Student: The site on calcineurin subunit B from Debaryomyces hansenii is rich in leucine, phenylalanine and methionine, mixed with charged side chains and loops. How does a binder cover so much oily surface while accommodating the polar groups? Our example is a 63-residue minibinder.

The target sequence is: MGVASSKILENLMEGTNFDKEEIERLRKRFMKLDKDGSGTIDKNEFLTIPGISSNPLAARLMDVFDEDGNGTIDFQEFIMGLSAFSGKTSKLDKLKFAFKIYDIDRDGYIGNGELFIVMKMMVGKNLQDEELQQIVDKTMMEADEDGDGRLNFHEFKNAVDSKSVASALTLNMI

The starting binder is: DDDDDDDEEEDESFLTLLFAILGFLIKIVFGILMRPAMDPKTKKKLKKFFEKALKKLKKAIKQ

Predicted starting complex, target first:
């Protein structure tokens, strides 16, 4: 029960592209966010990060970092989430992370409603709900290869794996 | 920009990673959204909106 700290560091160095110095710097940042010393960051603490609360996808990002779904992020979850976008992370692995943003229920599938919710968070009032629902419906119809009304990761990848989307992704690789 | 946070406590490595994540997610939403055929007026409006959102992130990383 009391072997978490040393084991966690070893697992993080093996499971991420971060070296020890990077992990220690991120640990200091985590401790600063963890104001009550609980060993975890809640949503309110996460949203205090400069520039985060203004982004409409911040709540989904918090949920994806929170692997066990308990409403808080421990240090291991914090590092694993950030490692998804280190400079060495493949486009495929970044897409796996993005899939989790849409998979609100964490069942390995994106339903029509989940796709709508995430897109609505980002577009807000720039589309009427009817317009957005039509786009979501068309995306689901085109991408749902097995006809079960939801997308697994491979179907999601095919939906975003076009030359136009790939070009947009490469603009923000660095 | 009253929200310009140039605190001495800024960790450029940490913020760079977070904003890379957010930029990627914004681009994915944009890519999916623009896949189906849509009214050209709406398409132009959304493109402008997403470009502005990405520009905001770029400014936050630099200063």
């Amino acid at each position: 029960m009391g072997v978490a700290s040393s084991k966690i560091l070893e697992n993080l160095m093996e499971g991420t592209n971060f070296d020890k110095e990077e992990i220690e710097r991120l640990r200091k940042r985590f401790m600063k966010l963890d104001k009550d010393g609980s060993g975890t960051i809640d949503k309110n603490e996460f949203l205090t990060i400069p520039g985060i609360s203004s982004n409409p996808l911040a709540a989904r990002l918090m949920d994806v970092f929170d692997e066990d779904g308990n409403g808080t992020i421990d240090f291991q979850e914090f590092i694993m989430g950030l490692s998804a976008f280190s400079g060495k992370t493949s486009k495929l692995d970044k897409l796996k992370f993005a899939f989790k943003i849409y998979d609100i229920d964490r069942d390995g599938y994106i339903g029509n409603g989940e796709l709508f919710i995430v897109m609505k968070m980002m577009v807000g009032k720039n589309l009427q709900d009817e317009e957005l629902q039509q786009i979501v419906d068309k995306t689901m119809m085109e991408a749902d290869e097995d006809g079960d009304g939801r997308l697994n990761f491979h179907e999601f990848k095919n939906a975003v794996d076009s030359k136009s989307v790939a070009s947009a992704l490469t603009l923000n690789m660095i | 920009d009253d929200d310009d946070d140039d605190d001495e406590e800024e960790d450029e490595s940490f913020l760079t990673l977070l904003f890379a994540i957010l930029g990627f997610l914004i681009k994915i939403v944009f890519g999916i959204l623009m896949r189906p055929a849509m009214d050209p007026k709406t398409k132009k409006k959304l493109k402008k909106f997403f470009e502005k959102a990405l520009k905001k992130l770029k400014k936050a990383i630099k200063q």

Tutor: All structures and binding effects here are computed, and none come from measurements. The binder's first helix lays hydrophobic side chains along the site, while its second meets the target around M122 to L127. Each trial makes substitutions in the template, meaning the best binder so far.

Student: Does K to R at position 27 make the binder less effective?

Tutor: No, it is predicted to be equally effective, so the template stays. Lysine touches target A168 and L169, and arginine keeps L169. Both are long and positive, which may make them interchangeable here.

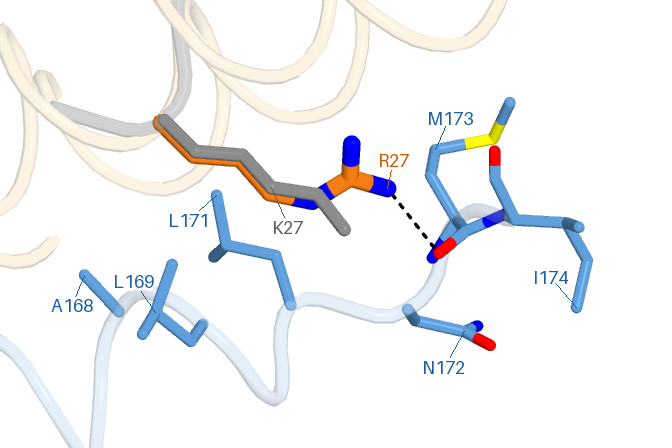
K to R at position 27, with the old side chain gray, the new one orange, and target residues including A168 and L169 blue. In every panel, a dashed line is a polar contact in that particular model; some don't hold up in repeat predictions, and the text doesn't count them.

Student: Characterise the outcome of A to T at position 20 with R to I at position 35.

Tutor: Predicted binding is greatly impaired, and the pair is dropped. Binder A20 only grazes target F85, whereas R35 forms a salt bridge with target E142 and a hydrogen bond to the A159 backbone. Isoleucine's side chain can do neither, but the variant has no reliable pose and either substitution could be responsible.

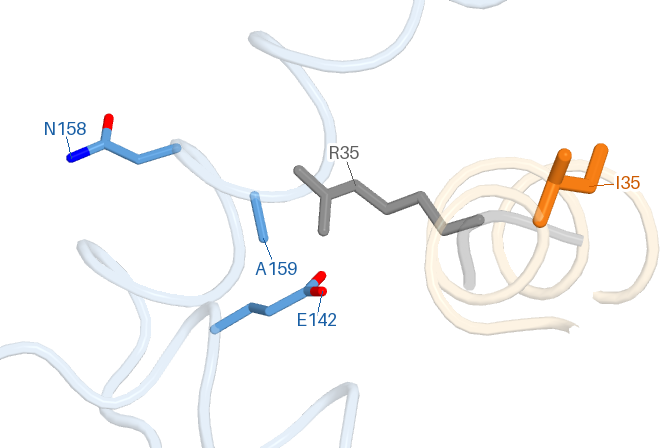
R to I at position 35, with target E142, N158 and A159.

Student: Would L to Q at position 46 be preferred over the template?

Tutor: No, the template is expected to bind far better. Binder L46 rests against target L127, and with glutamine no convincing complex emerges. A polar amide probably suits this hydrophobic contact poorly.

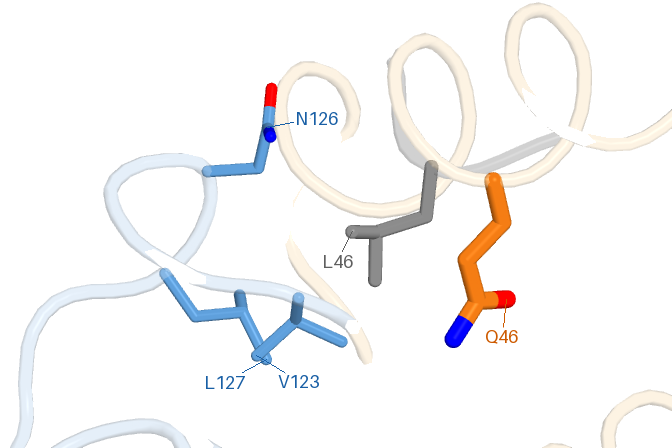
L to Q at position 46, overlaid on the template's pose, with target V123, N126 and L127.

Student: Suppose we swap in F to L at position 14, A to V at position 20 and I to M at position 21. An upgrade?

Tutor: No, the prediction is more of a wash, and none is kept. Binder L14 retains target L26, R29, F78 and L82 but loses I49. Binder M21 adds target F65, and V20 still only brushes target F85. These positions seem to tolerate some hydrophobic reshaping.

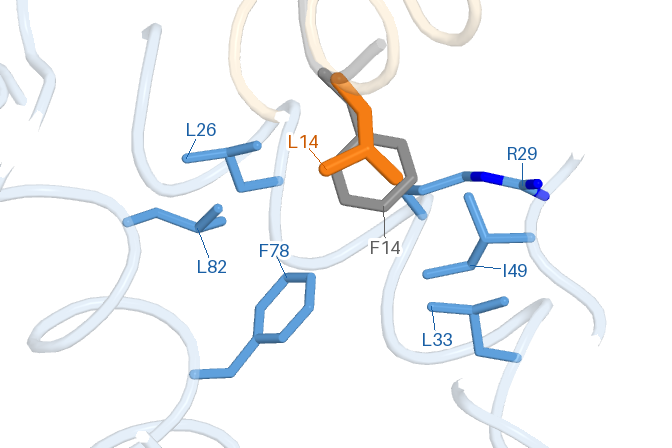
F to L at position 14, with target L26, R29, I49, F78 and L82.

Student: Is a variant with E to Q at position 9, L to F at position 18 and V to I at position 29 worse than the template?

Tutor: No, it is modelled as equivalent, so the template stands. Position 9 has no lasting contact either way. Binder F18 loses target I49 but reaches F46, A58, L61, M62 and F65, while binder I29 adds target L57. More contacts need not mean a better design.

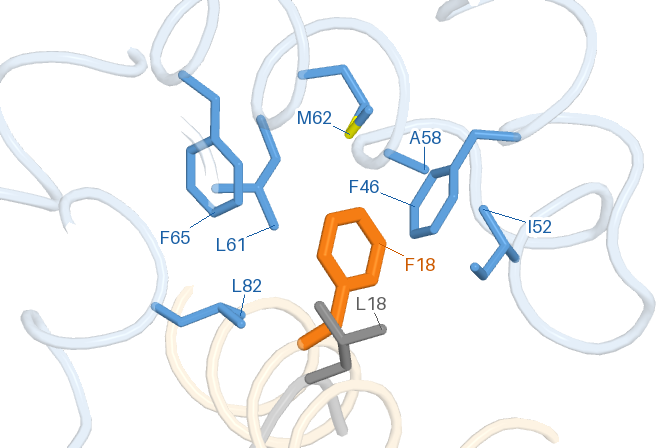
L to F at position 18, with target F46, I52, L61, M62 and F65.

Student: Do I to D at position 28 and I to D at position 32 make a better or a worse binder?

Tutor: A far worse one, by prediction, so both isoleucines stay. Binder I28 lies against target Y102 and V160, and I32 against target M119 and V160. The variant cannot be placed with confidence, plausibly because burying carboxylates strips away their water without supplying partners.

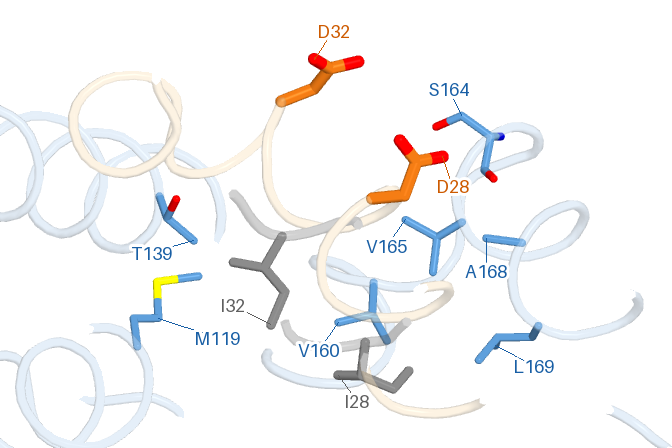
I to D at positions 28 and 32, overlaid on the template's pose, with target M119, T139 and V160.

Student: Does L to I at position 46 render the binder less effective?

Tutor: No, it is computed to be about as effective, and leucine stays. Isoleucine preserves the contact with target L127. Set beside the glutamine result, this suggests that hydrophobicity matters more here than branching.

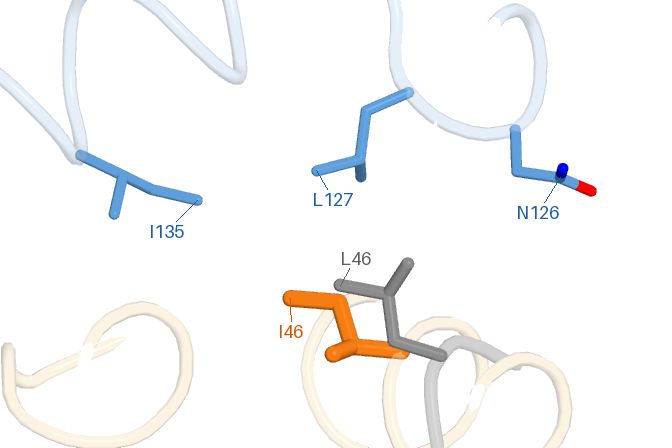
L to I at position 46, with target N126, L127 and I135.

Student: How would you characterise P to Y at position 36?

Tutor: Predicted binding improves, and this becomes the template. Proline touches target I135 and K138, while tyrosine spreads over K138, T139 and E142. Binder A37 takes over target I135, although binder R35 loses its salt bridge. The broad ring may cover these side chains better, and removing proline may also ease the end of the helix.

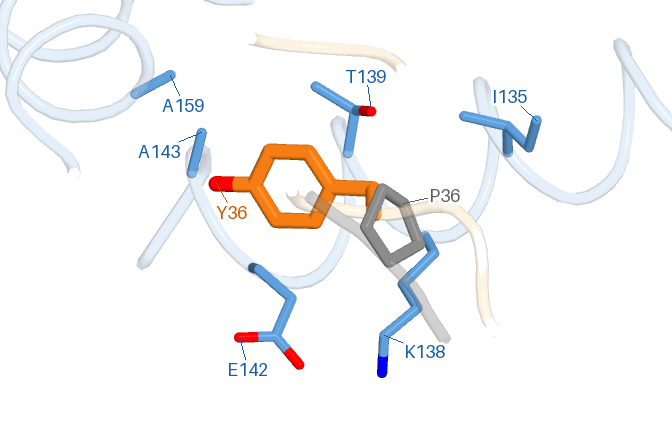
P to Y at position 36, with target I135, K138, T139 and E142.

Student: Would F to Y at position 24, Y to F at position 36 and L to M at position 54 be preferred?

Tutor: No, neither design is predicted to bind better, so the template holds. Binder F36 keeps tyrosine's contacts, suggesting that the hydroxyl is dispensable. Binder Y24 keeps target F85 and K94 but loses L95 and L169, and M54 lets go of target M173.

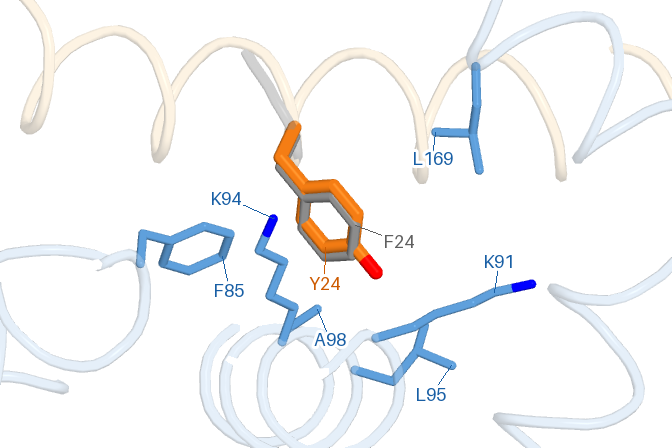
F to Y at position 24, with target F85, K94, L95 and L169.

Student: Suppose I to D at position 32 comes alone. Is that an upgrade?

Tutor: No, a large predicted downgrade, and it is discarded. A charge replaces the hydrocarbon against target M119 and V160, and no dependable pose remains. This substitution is damaging enough by itself, so the earlier pair cannot tell us what aspartate does at position 28.

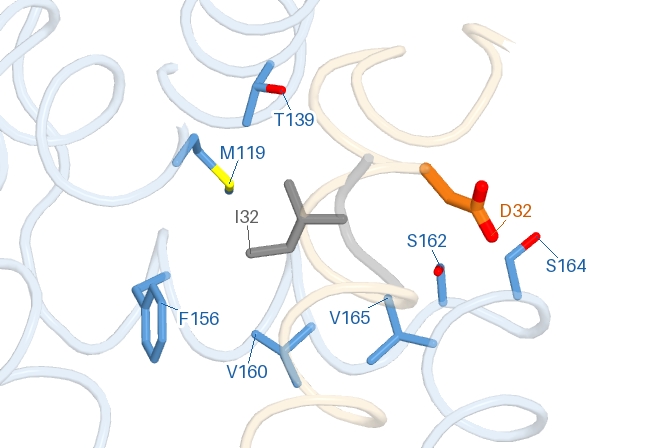
I to D at position 32, overlaid on the template's pose, with target M119, F156 and V160.

Student: Assess L to N at position 22 with L to E at position 54: a better binder or a worse one?

Tutor: A better binder in the predictions, and both enter the template. Binder L54 touches target M173, whereas E54 lies along L169 to L171, hydrogen bonding to T170 and to the backbone of T170 and L171. Binder N22 keeps target N55 and gives up L61. Satisfying the loop's polar groups is a plausible explanation, but neither substitution is tested alone.

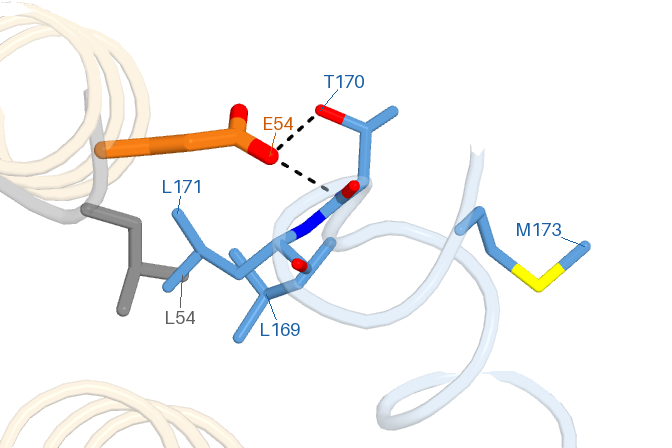
L to E at position 54, with target L169, T170, L171 and M173.

Student: Do L to W at position 25, L to V at position 33 and Y to L at position 36 make it less effective?

Tutor: Yes, it is expected to be far less effective, and none is retained. In the template, L25 fits among target L57, A98 and I101, L33 meets target M119 and I135, and Y36 covers the target's K138 patch. Tryptophan may crowd its space while the smaller residues leave gaps, but without a trustworthy pose this is conjecture.

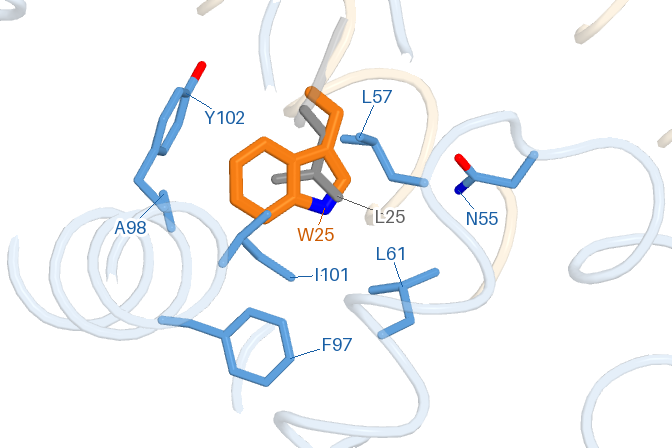
L to W at position 25, with target L57, A98 and I101.

Student: Characterise I to V at position 28 with F to Y at position 49.

Tutor: Modelled binding is essentially unchanged, and the template stays. Binder V28 loses target Y102 but holds F156 and V160. Binder Y49 keeps the ring's contacts and adds a hydrogen bond to the target's M122 backbone. The effects may be small or may cancel.

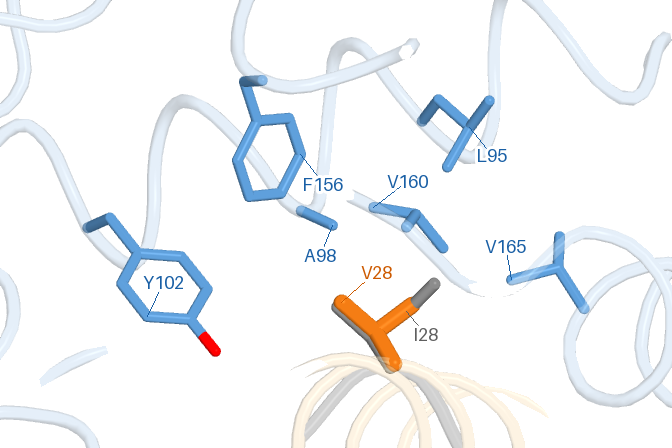
I to V at position 28, with target Y102, F156 and V160.

Student: Would L to Y at position 18, F to D at position 24 and T to V at position 42 be preferred?

Tutor: No, the template is predicted to bind far better. Binder Y18 keeps target I52 but loses G51, and V42 cannot make threonine's hydrogen bond to target E131. Binder D24 gains a salt bridge with target K94 but loses L95. That ion pair may be poor compensation for an aromatic ring, though all three could contribute.

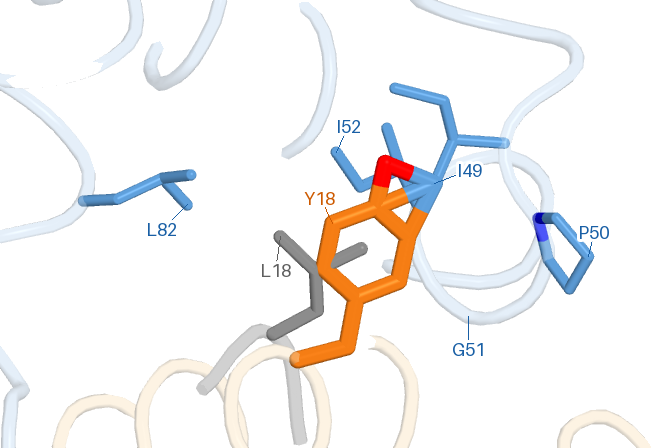
L to Y at position 18, with target I49, G51 and I52.

Student: Suppose we take I to A at position 21, F to Y at position 24 and L to M at position 25. An upgrade?

Tutor: No, a computed downgrade, so we keep the template. Binder A21 retains target F85 but loses L61 and F97. Binder Y24 adds target A98, while M25 trades target A98 for L61. Since methionine at 21 and tyrosine at 24 each appear in neutral variants, I suspect a cavity left by alanine, though this trial does not isolate it.

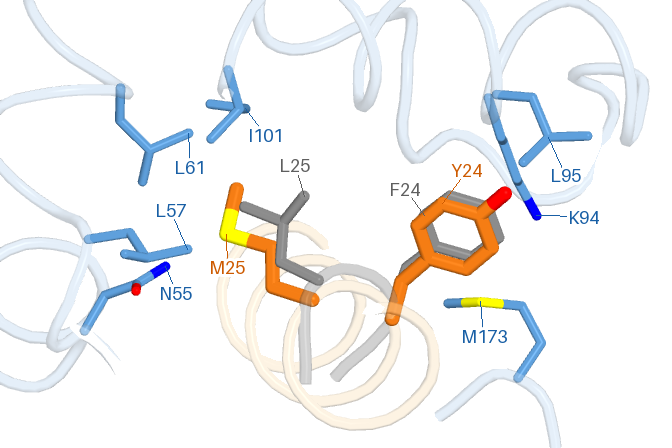
F to Y at position 24 and L to M at position 25, with target L57, L61, K94, L95 and I101.

Student: Is E to R at position 10 with I to W at position 26 worse than the template?

Tutor: No, predicted binding is equivalent, and neither is adopted. Binder E10 only skims target R25, K28 and R29, and arginine has no stable contact. Binder W26 keeps target M122 and adds P56 and M173, while some contacts elsewhere disappear. There seems to be room for bulk, with no evident reward.

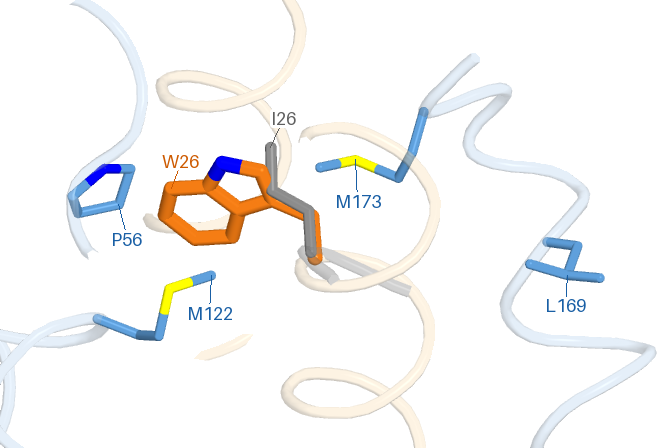
I to W at position 26, with target P56, M122 and M173.

Student: Do F to L at position 19, V to T at position 29 and F to Q at position 49 give a better or a worse binder?

Tutor: A better one, as predicted, and all three are carried forward. Binder T29 keeps valine's contacts with target M119 and M122 and adds a hydrogen bond to Y102. Binder Q49 replaces a nonpolar ring with an amide that hydrogen bonds to target N126 and the backbone of M122 and V123. Binder L19 loosens the contact with target G51. The matched polar groups may explain the gain, but credit belongs to the set.

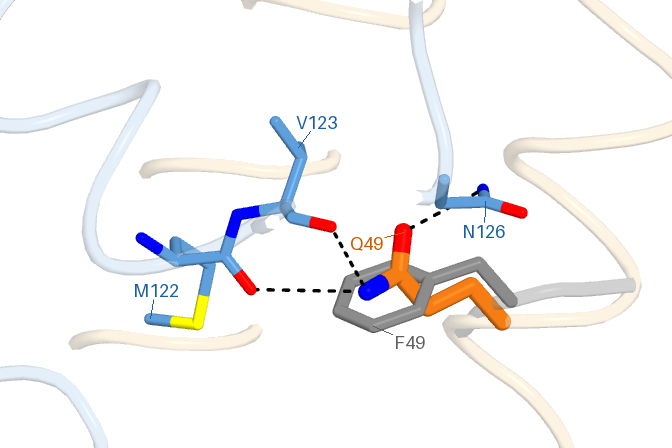
F to Q at position 49, with target M122, V123 and N126.

Student: Which design is best overall?

Tutor: That one, with a confidently modelled interface and far better predicted binding than the start. It carries L19, N22, T29, Y36, Q49 and E54.

Its sequence is: DDDDDDDEEEDESFLTLLLAINGFLIKITFGILMRYAMDPKTKKKLKKQFEKAEKKLKKAIKQ

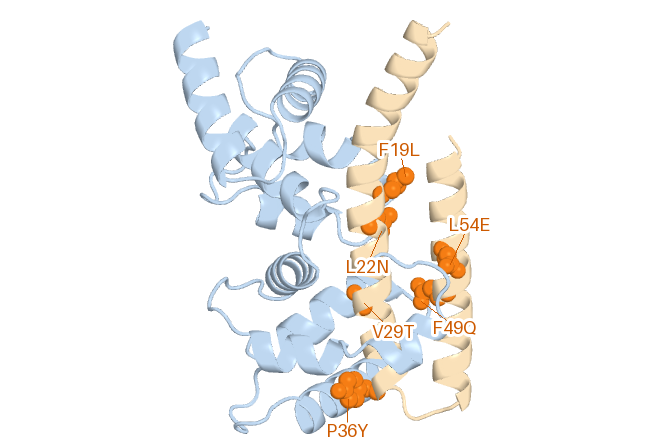
The final complex, with the target pale blue, the binder pale orange and side chains that differ from the start as orange spheres.

Student: What does this target want from a binder?

Tutor: The predictions favor a hydrophobic face at binder positions 14, 18, 21, 24, 25, 28, 32 and 33, with leucine or isoleucine at 46 and an aromatic ring at 36. They also favor polar side chains where a partner is within reach: T29 by target Y102, Q49 by target M122 to N126, and E54 by target T170 and L171, although each arrives alongside other substitutions.

The clearest things to avoid are aspartate at 32 and glutamine at 46. Combined substitutions also cast doubt on alanine at 21, aspartate at 24, tryptophan at 25 and isoleucine at 35. Variants with extra bulk at 18 or 26 show no predicted gain. The favored binder keeps its oily face intact and places hydrogen bonding groups where the target can answer them.